# Side chains at the interface of a minibinder and a DUF4265 protein

The starting design is a 68-residue minibinder whose helices and long loop lie across the strands and loops of its target, a DUF4265 domain-containing protein from Flavobacteriaceae.

Starting design: QSFFDRLAERAQALGISVTKEEIRERPGAVFLALSRYPELGLDDEDFDRPESDRGRHKAKDDPYDRYR

Target: MNDELNNFEKILFRYYSDVLEEEVVETMWAEIIDKENGIYKLDSIPFYGPQIATDDLFLAEYDELEERLVYKETIEYSGNSIIQVVILKDGFDKEIIRERLNLINCLSEGLNKKYFSVEITKNIDYSIVKALINEYVDLDIADFAEPYLSEKHKTDLLK

The binder's Phe4 and Phe31 cover a hydrophobic patch around target Val86, while its Arg24 and Arg54 reach separate acidic clusters. All structures and changes in binding here come from computation on predicted interfaces, not from measurement. Edits are always made in the binder.

## 1. Ser35 and Asp53

Ser35 grazes target Tyr48, and loop residue Asp53 bonds to target Arg98, Asn102 and Ser108. Would you expect isoleucine in place of Ser35, with alanine in place of Asp53, to destabilise the complex?

No, the complex is likely stabilised, and this mutant becomes the current lead. Ile35 still grazes Tyr48, Ala53 nestles against target Ile45 and Glu109, and binder Asp48 gains a backbone hydrogen bond to target Leu111. The loop may settle better, though neither edit can be credited alone.

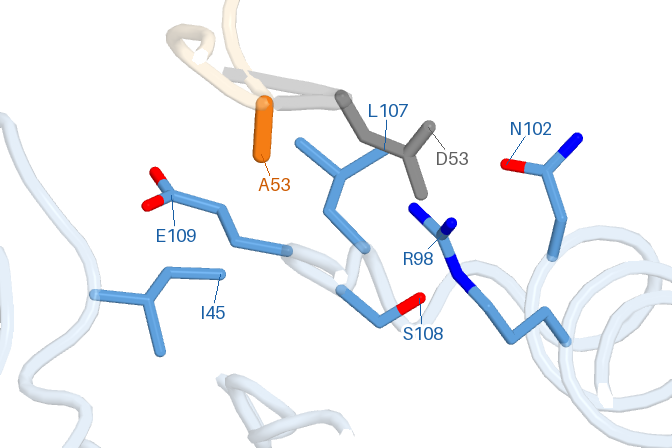
Alanine (orange) in place of Asp53 (gray), with target residues including Ile45, Arg98 and Glu109 in blue. Here and below, any dashes link polar atoms that lie close in one sampled model; only those that persist from model to model count as bonds in the text.

## 2. Arg24

Arg24, in helix 2, forms salt bridges with target Asp140 and Asp143. Does tyrosine in its place sacrifice binding strength?

Yes, predicted strength falls sharply, and the edit is dropped. The model cannot place this mutant reliably, perhaps because a neutral ring cannot balance two carboxylates.

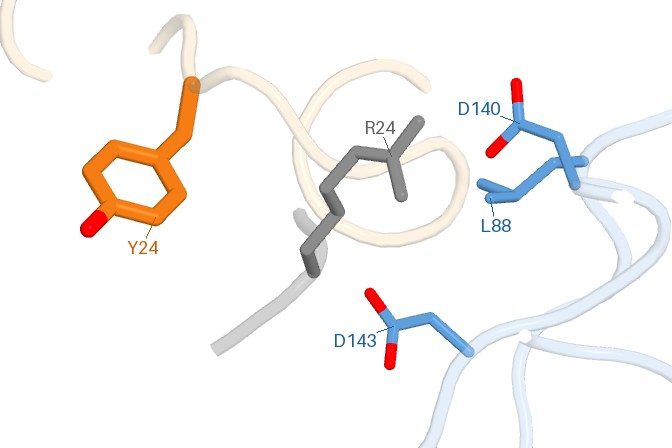
Tyrosine in place of Arg24, overlaid on the earlier pose beside target Leu88, Asp140 and Asp143.

## 3. Phe3 and Arg66

Phe3 rests on target Lys114, while Arg66 in helix 4 pairs with target Glu26 and Glu109. Is binding preserved with arginine in place of Phe3 and valine in place of Arg66?

No, predicted binding is greatly reduced, so the lead stays. No trustworthy pose emerges. Lost salt bridges, a positive charge beside Lys114, or both could be responsible.

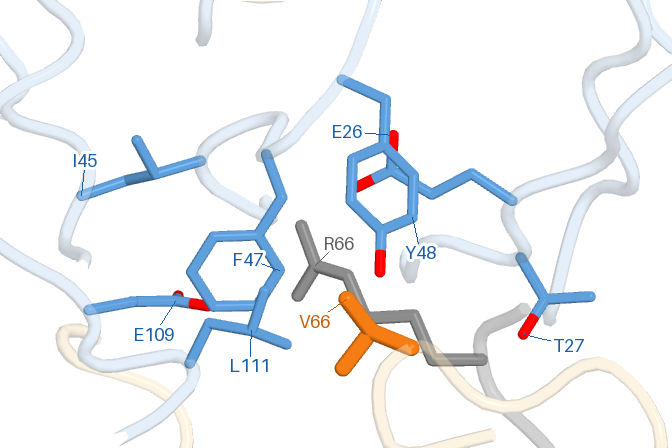
Valine in place of Arg66, near target Glu26, Thr27 and Glu109.

## 4. Asp61

Would you expect glutamate in place of Asp61, a loop residue with no lasting target contact, to destabilise the complex?

No, stability likely stays about the same, and the edit is not kept. The longer side chain forms a salt bridge with target Lys10 and a hydrogen bond with target Trp29. These may only repay the cost of shedding water and losing flexibility.

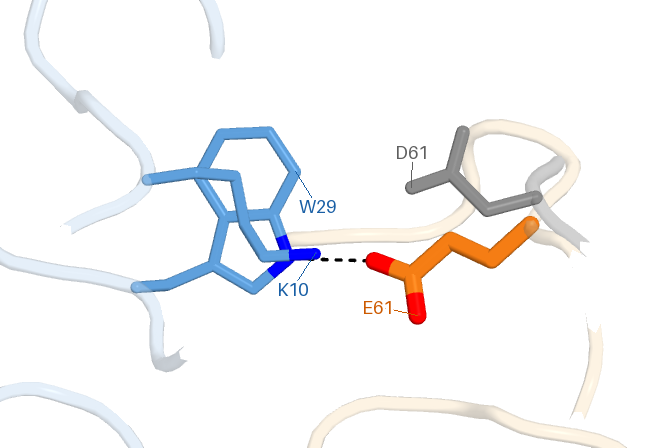
Glutamate in place of Asp61, with target Lys10 and Trp29.

## 5. Tyr67

Tyr67, in helix 4, lies against target Phe47, Tyr48 and Leu111 and hydrogen-bonds to Tyr48. Does isoleucine in its place sacrifice binding strength?

Yes, modelled strength is sacrificed, so tyrosine stays. Ile67 only brushes target Val25, suggesting that a short, branched side chain cannot match the ring's reach.

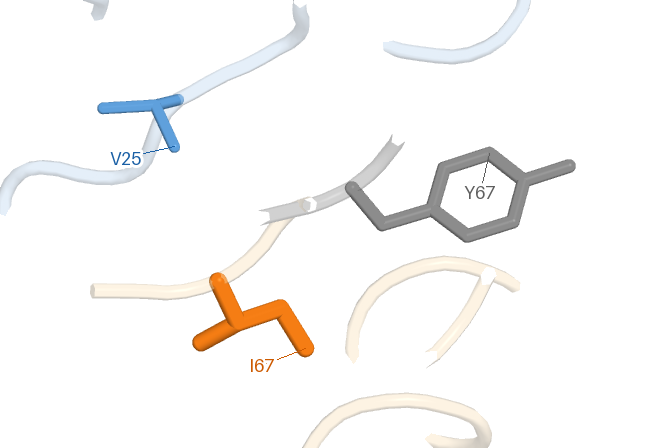
Isoleucine in place of Tyr67 near target Val25, with the old binder overlaid on the new pose.

## 6. Phe47 and Tyr67

The binder's own Phe47, in the long loop, shares target Leu111 with Tyr67. Is binding preserved with aspartate in place of Phe47 and phenylalanine in place of Tyr67?

No, computed binding is far weaker, and neither edit is kept. The pose is too uncertain to read. A charge beside leucine may be costly, but so may the loss of tyrosine's hydroxyl.

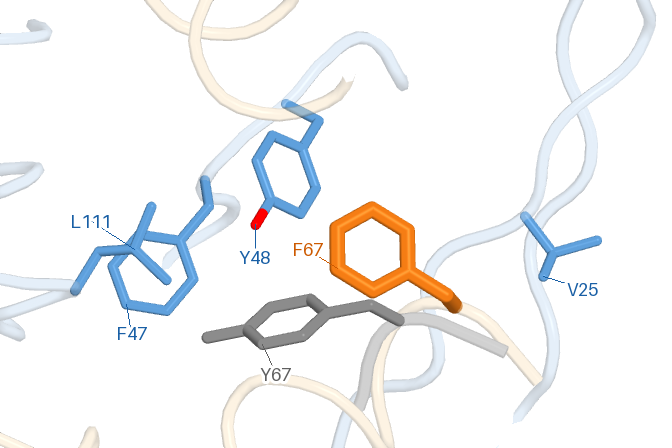
Phenylalanine in place of Tyr67, with target Val25, Phe47, Tyr48 and Leu111.

## 7. Ser17 and Lys60

Both sit in loops, Ser17 skimming target Val19 and Lys60 lacking a steady partner. Would you expect asparagine in place of Ser17, with tyrosine in place of Lys60, to destabilise the complex?

No, it is likely stabilised, and both edits join the current lead. Asn17 hydrogen-bonds to Val19's backbone. Tyr60 lies against target Lys10 and Trp29, bonding to target Ser44 and the Trp29 backbone. Either newly engaged position could supply the gain.

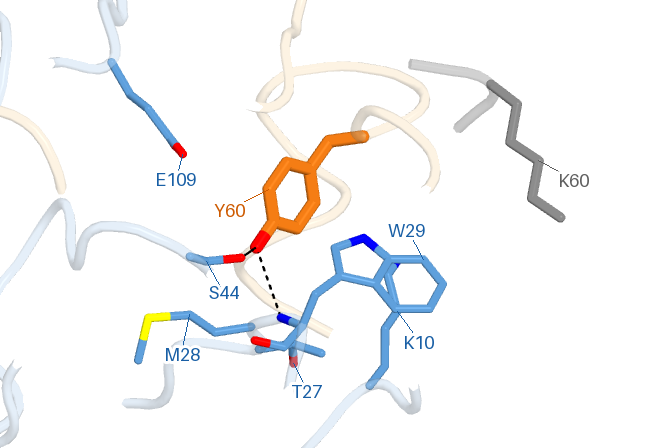
Tyrosine in place of Lys60 near target Lys10, Trp29 and Ser44, with the old binder overlaid.

## 8. Phe3

Does tyrosine in place of Phe3, which leans on target Lys114 from helix 1, sacrifice binding strength?

No, predicted strength improves, and the edit is carried forward. Tyr3 keeps that packing and adds a backbone hydrogen bond to target Asp90, while binder Tyr67 picks up target Val25. A more polar ring may suit these charged surroundings.

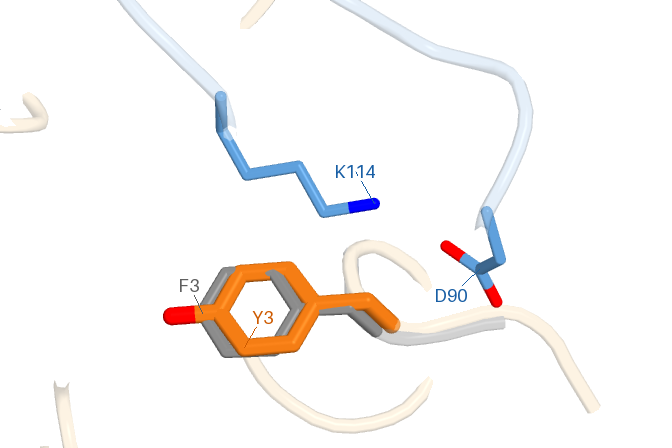
Tyrosine in place of Phe3, with target Asp90 and Lys114.

## 9. Ile23 and Tyr67

Ile23 in helix 2 scarcely reaches target Val86, and Tyr67 now rests on target Val25. Is binding preserved with methionine in place of Ile23 and leucine in place of Tyr67?

No, it is predicted to weaken, so the lead stands. Met23 finds no steady partner, Leu67 moves to target Tyr48, and binder Asn17 loses its hydrogen bond. Losing the ring may matter again, though methionine could contribute.

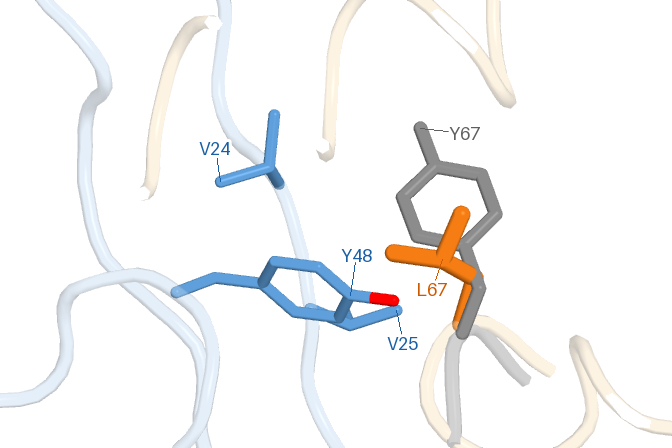
Leucine in place of Tyr67, with target Val24, Val25 and Tyr48.

## 10. Asp46 and Lys58

In the long loop, Asp46 grazes target Asn112 and Lys113, and Lys58's backbone bonds to target Trp29. Would you expect asparagine in place of Asp46, with isoleucine in place of Lys58, to destabilise the complex?

Yes, it is likely destabilised, and both are dropped. Asn46 still grazes Asn112, while Ile58 keeps the backbone bond and adds target Leu5. These contacts do not explain the decline.

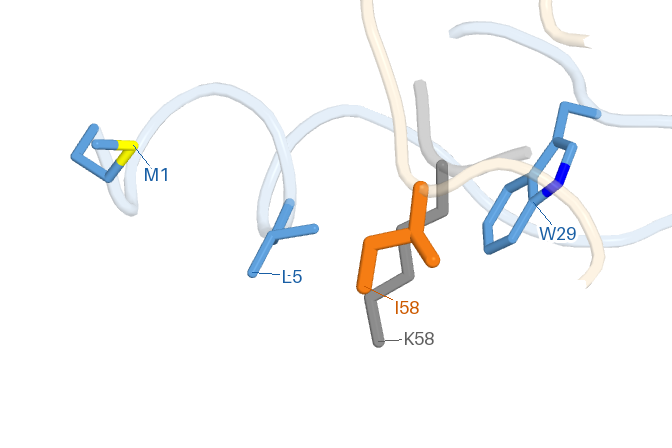
Isoleucine in place of Lys58, with target Met1, Leu5 and Trp29.

## 11. Arg66

Besides bridging target Glu26 and Glu109, Arg66 bonds to the target backbone at Thr27 and Ile45. Does histidine in its place sacrifice binding strength?

Yes, computed strength falls, so arginine stays. His66 contacts target Leu12 and Arg68 instead. Shorter and mostly neutral, it probably cannot span the two glutamates.

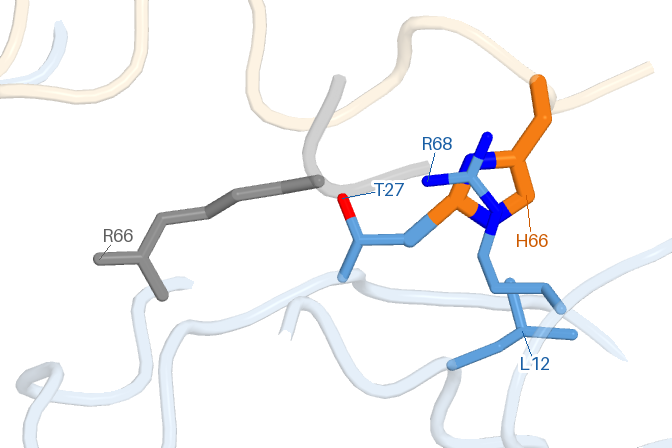
Histidine in place of Arg66 near target Leu12, Thr27 and Arg68, with the old binder overlaid.

## 12. Phe47 and Ala53

Binder Phe47 covers target Leu111, and Ala53 sits against target Glu109, bonding through its backbone. Is binding preserved with leucine in place of Phe47 and valine in place of Ala53?

No, modelled binding is reduced, and the lead is unchanged. Leu47 retains Leu111, but Val53 trades Glu109 for target Leu107, and binder Lys58 and Tyr60 each lose a hydrogen bond. Together the edits may displace the loop.

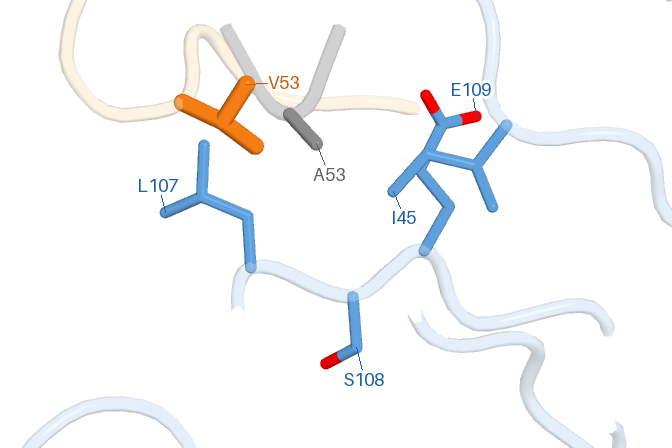
Valine in place of Ala53, with target Ile45, Leu107, Ser108 and Glu109.

## 13. Phe47

Would you expect valine alone in place of binder Phe47, against target Leu111, to destabilise the complex?

Yes, the complex is likely destabilised, so phenylalanine remains. Val47 hardly reaches target Leu111 and Asn112, suggesting that this position needs size as well as hydrophobicity.

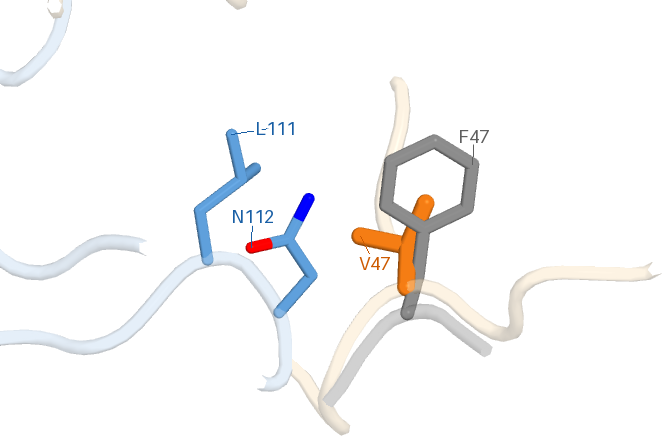
Valine in place of Phe47, with target Leu111 and Asn112.

## 14. Phe31 and Arg54

Phe31 in helix 3 nestles among target Val86, Leu111 and Tyr115, while loop residue Arg54 pairs with target Asp43, Asp55 and Glu119. Does leucine in place of Phe31, with alanine in place of Arg54, sacrifice binding strength?

Yes, the predicted loss is large, and both are discarded. No reliable arrangement is found. Two anchors may be weakened at once, and their shares cannot be separated.

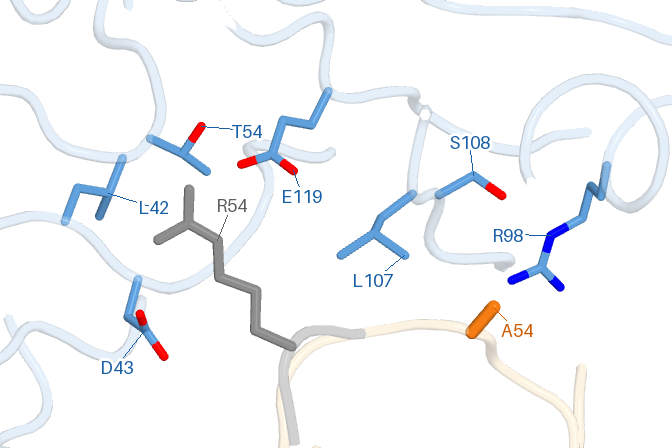
Alanine in place of Arg54, overlaid on the earlier pose near target Asp43, Asp55 and Glu119.

## 15. Glu51 and Lys58

Loop residue Glu51 pairs with target Arg98 and bonds to the backbone of target Gly110, while Lys58's backbone holds target Trp29. Is binding preserved with aspartate in place of Glu51 and glycine in place of Lys58?

No, it is expected to weaken, so the lead holds. Asp51 keeps Arg98 but loses Gly110 and approaches target Glu95, and Gly58 releases Trp29. Charge repulsion and a floppier loop are both plausible causes.

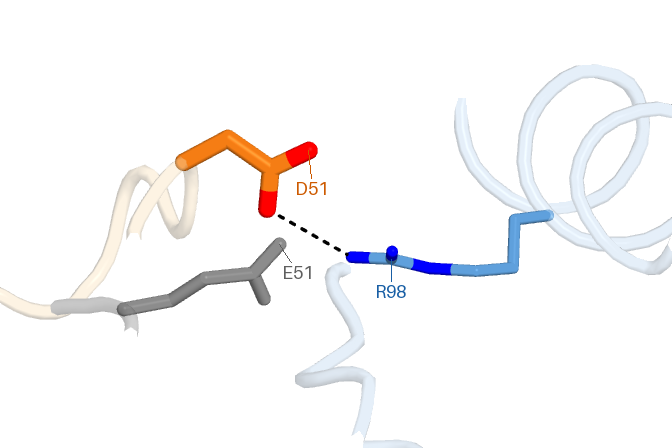
Aspartate in place of Glu51 near target Arg98, with the old binder overlaid.

## 16. Phe4

Phe4 in helix 1 presses against target Val86, Leu88 and Lys114. Would you expect tyrosine in its place to destabilise the complex?

Yes, it is likely destabilised, and the edit is dropped. Tyr4 bonds to the backbone of target Ile87 but loses Lys114, and binder Tyr3 loses target Asp90. Accommodating the hydroxyl may shift the helix.

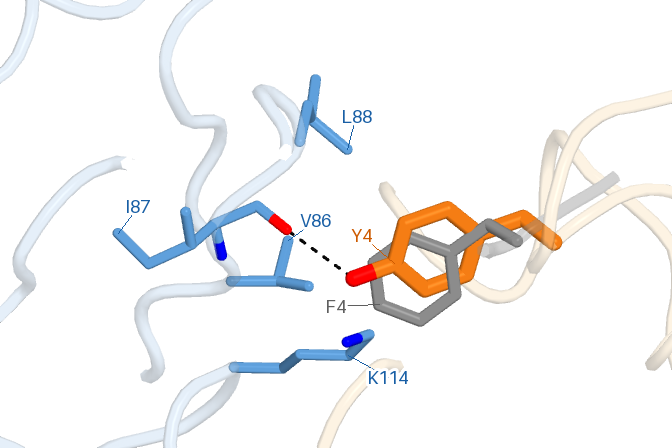
Tyrosine in place of Phe4, with target Val86, Ile87, Leu88 and Lys114.

## 17. Phe4 and Arg56

Phe4 occupies that same patch, while loop residue Arg56 lies on target Phe8 and pairs with target Asp43. Does methionine in place of Phe4, with valine in place of Arg56, sacrifice binding strength?

Yes, predicted strength drops, and neither is kept. Met4 misses target Val86, Val56 has no lasting contact, and binder His57 loses its packing against Phe8 and Asp43. Thinner packing and the missing salt bridge may both count.

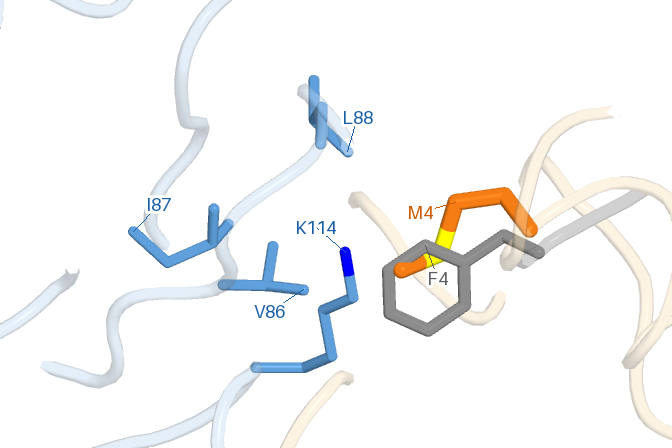
Methionine in place of Phe4, with target Val86, Ile87, Leu88 and Lys114.

## 18. Arg54

Is binding preserved with leucine in place of Arg54, the partner of target Asp43, Asp55 and Glu119?

No, computed binding is reduced, so arginine remains. Leu54 turns to target Arg98, Asn102 and Ser108. Binder Arg56 picks up Glu119, which apparently cannot replace three salt bridges.

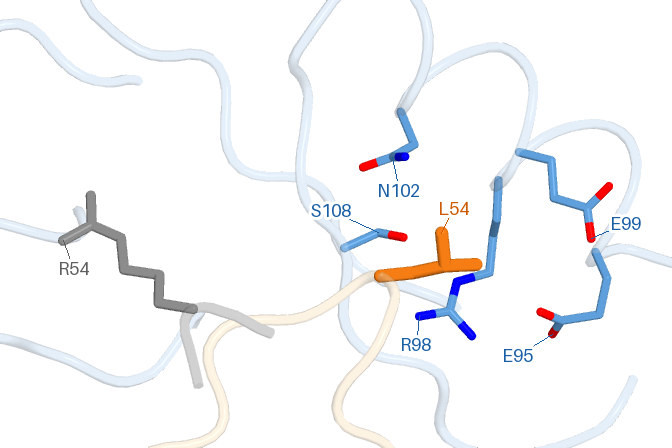
Leucine in place of Arg54 near target Arg98, Asn102 and Ser108, with the old binder overlaid.

## 19. Tyr37 and Ser52

Of these loop residues, Tyr37 rests on target Leu20 and hydrogen-bonds to target Glu22, while Ser52 has no steady partner. Would you expect isoleucine in place of Tyr37, with alanine in place of Ser52, to destabilise the complex?

Yes, it is likely much less stable, and both are rejected. Ile37 merely skims Leu20, Ala52 stays unengaged, and binder Asn17, Arg26 and Phe31 each lose a contact. Removing the tyrosine may loosen this flank, though its effect is not isolated.

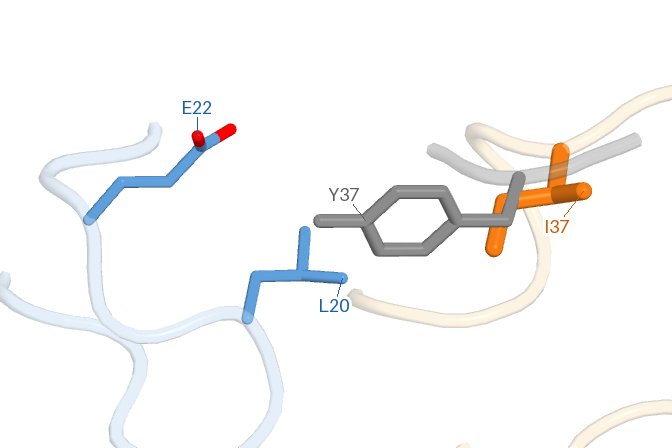
Isoleucine in place of Tyr37, with target Leu20 and Glu22.

## What this target wants

Mutant 8 ranks best, with far better predicted binding than the start and a confidently modelled interface. It carries Tyr3, Asn17, Ile35, Ala53 and Tyr60.

Final design: QSYFDRLAERAQALGINVTKEEIRERPGAVFLALIRYPELGLDDEDFDRPESARGRHKAYDDPYDRYR

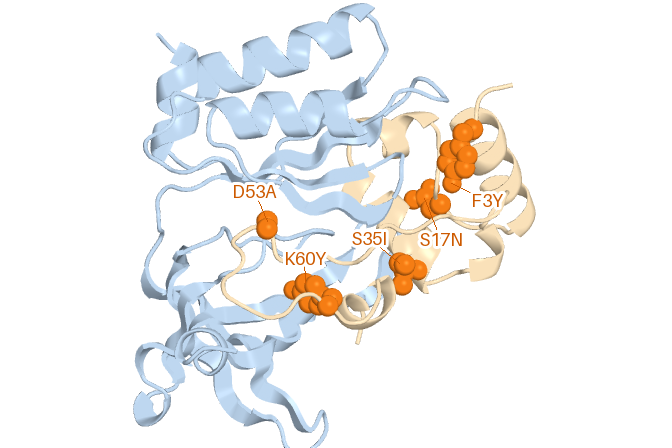
The final complex, with the target pale blue, the binder pale orange and side chains that differ from the start as orange spheres.

The predictions favor phenylalanines at binder positions 4, 31 and 47, covering the hydrophobic surface of target Val86, Leu88 and Leu111. They also favor arginines facing the target's acids: position 24 for Asp140 and Asp143, 54 for Asp43, Asp55 and Glu119, and 66 for Glu26 and Glu109.

Tyrosine is favored where packing meets polar surroundings, at binder positions 3 and 67. Paired edits point, less certainly, to tyrosine at 37 and 60, asparagine at 17 and a small alanine at 53.

The predictions argue against removing those arginine charges, swapping interface rings for aliphatic side chains, or adding a hydroxyl at position 4, even when the replacement makes new contacts of its own.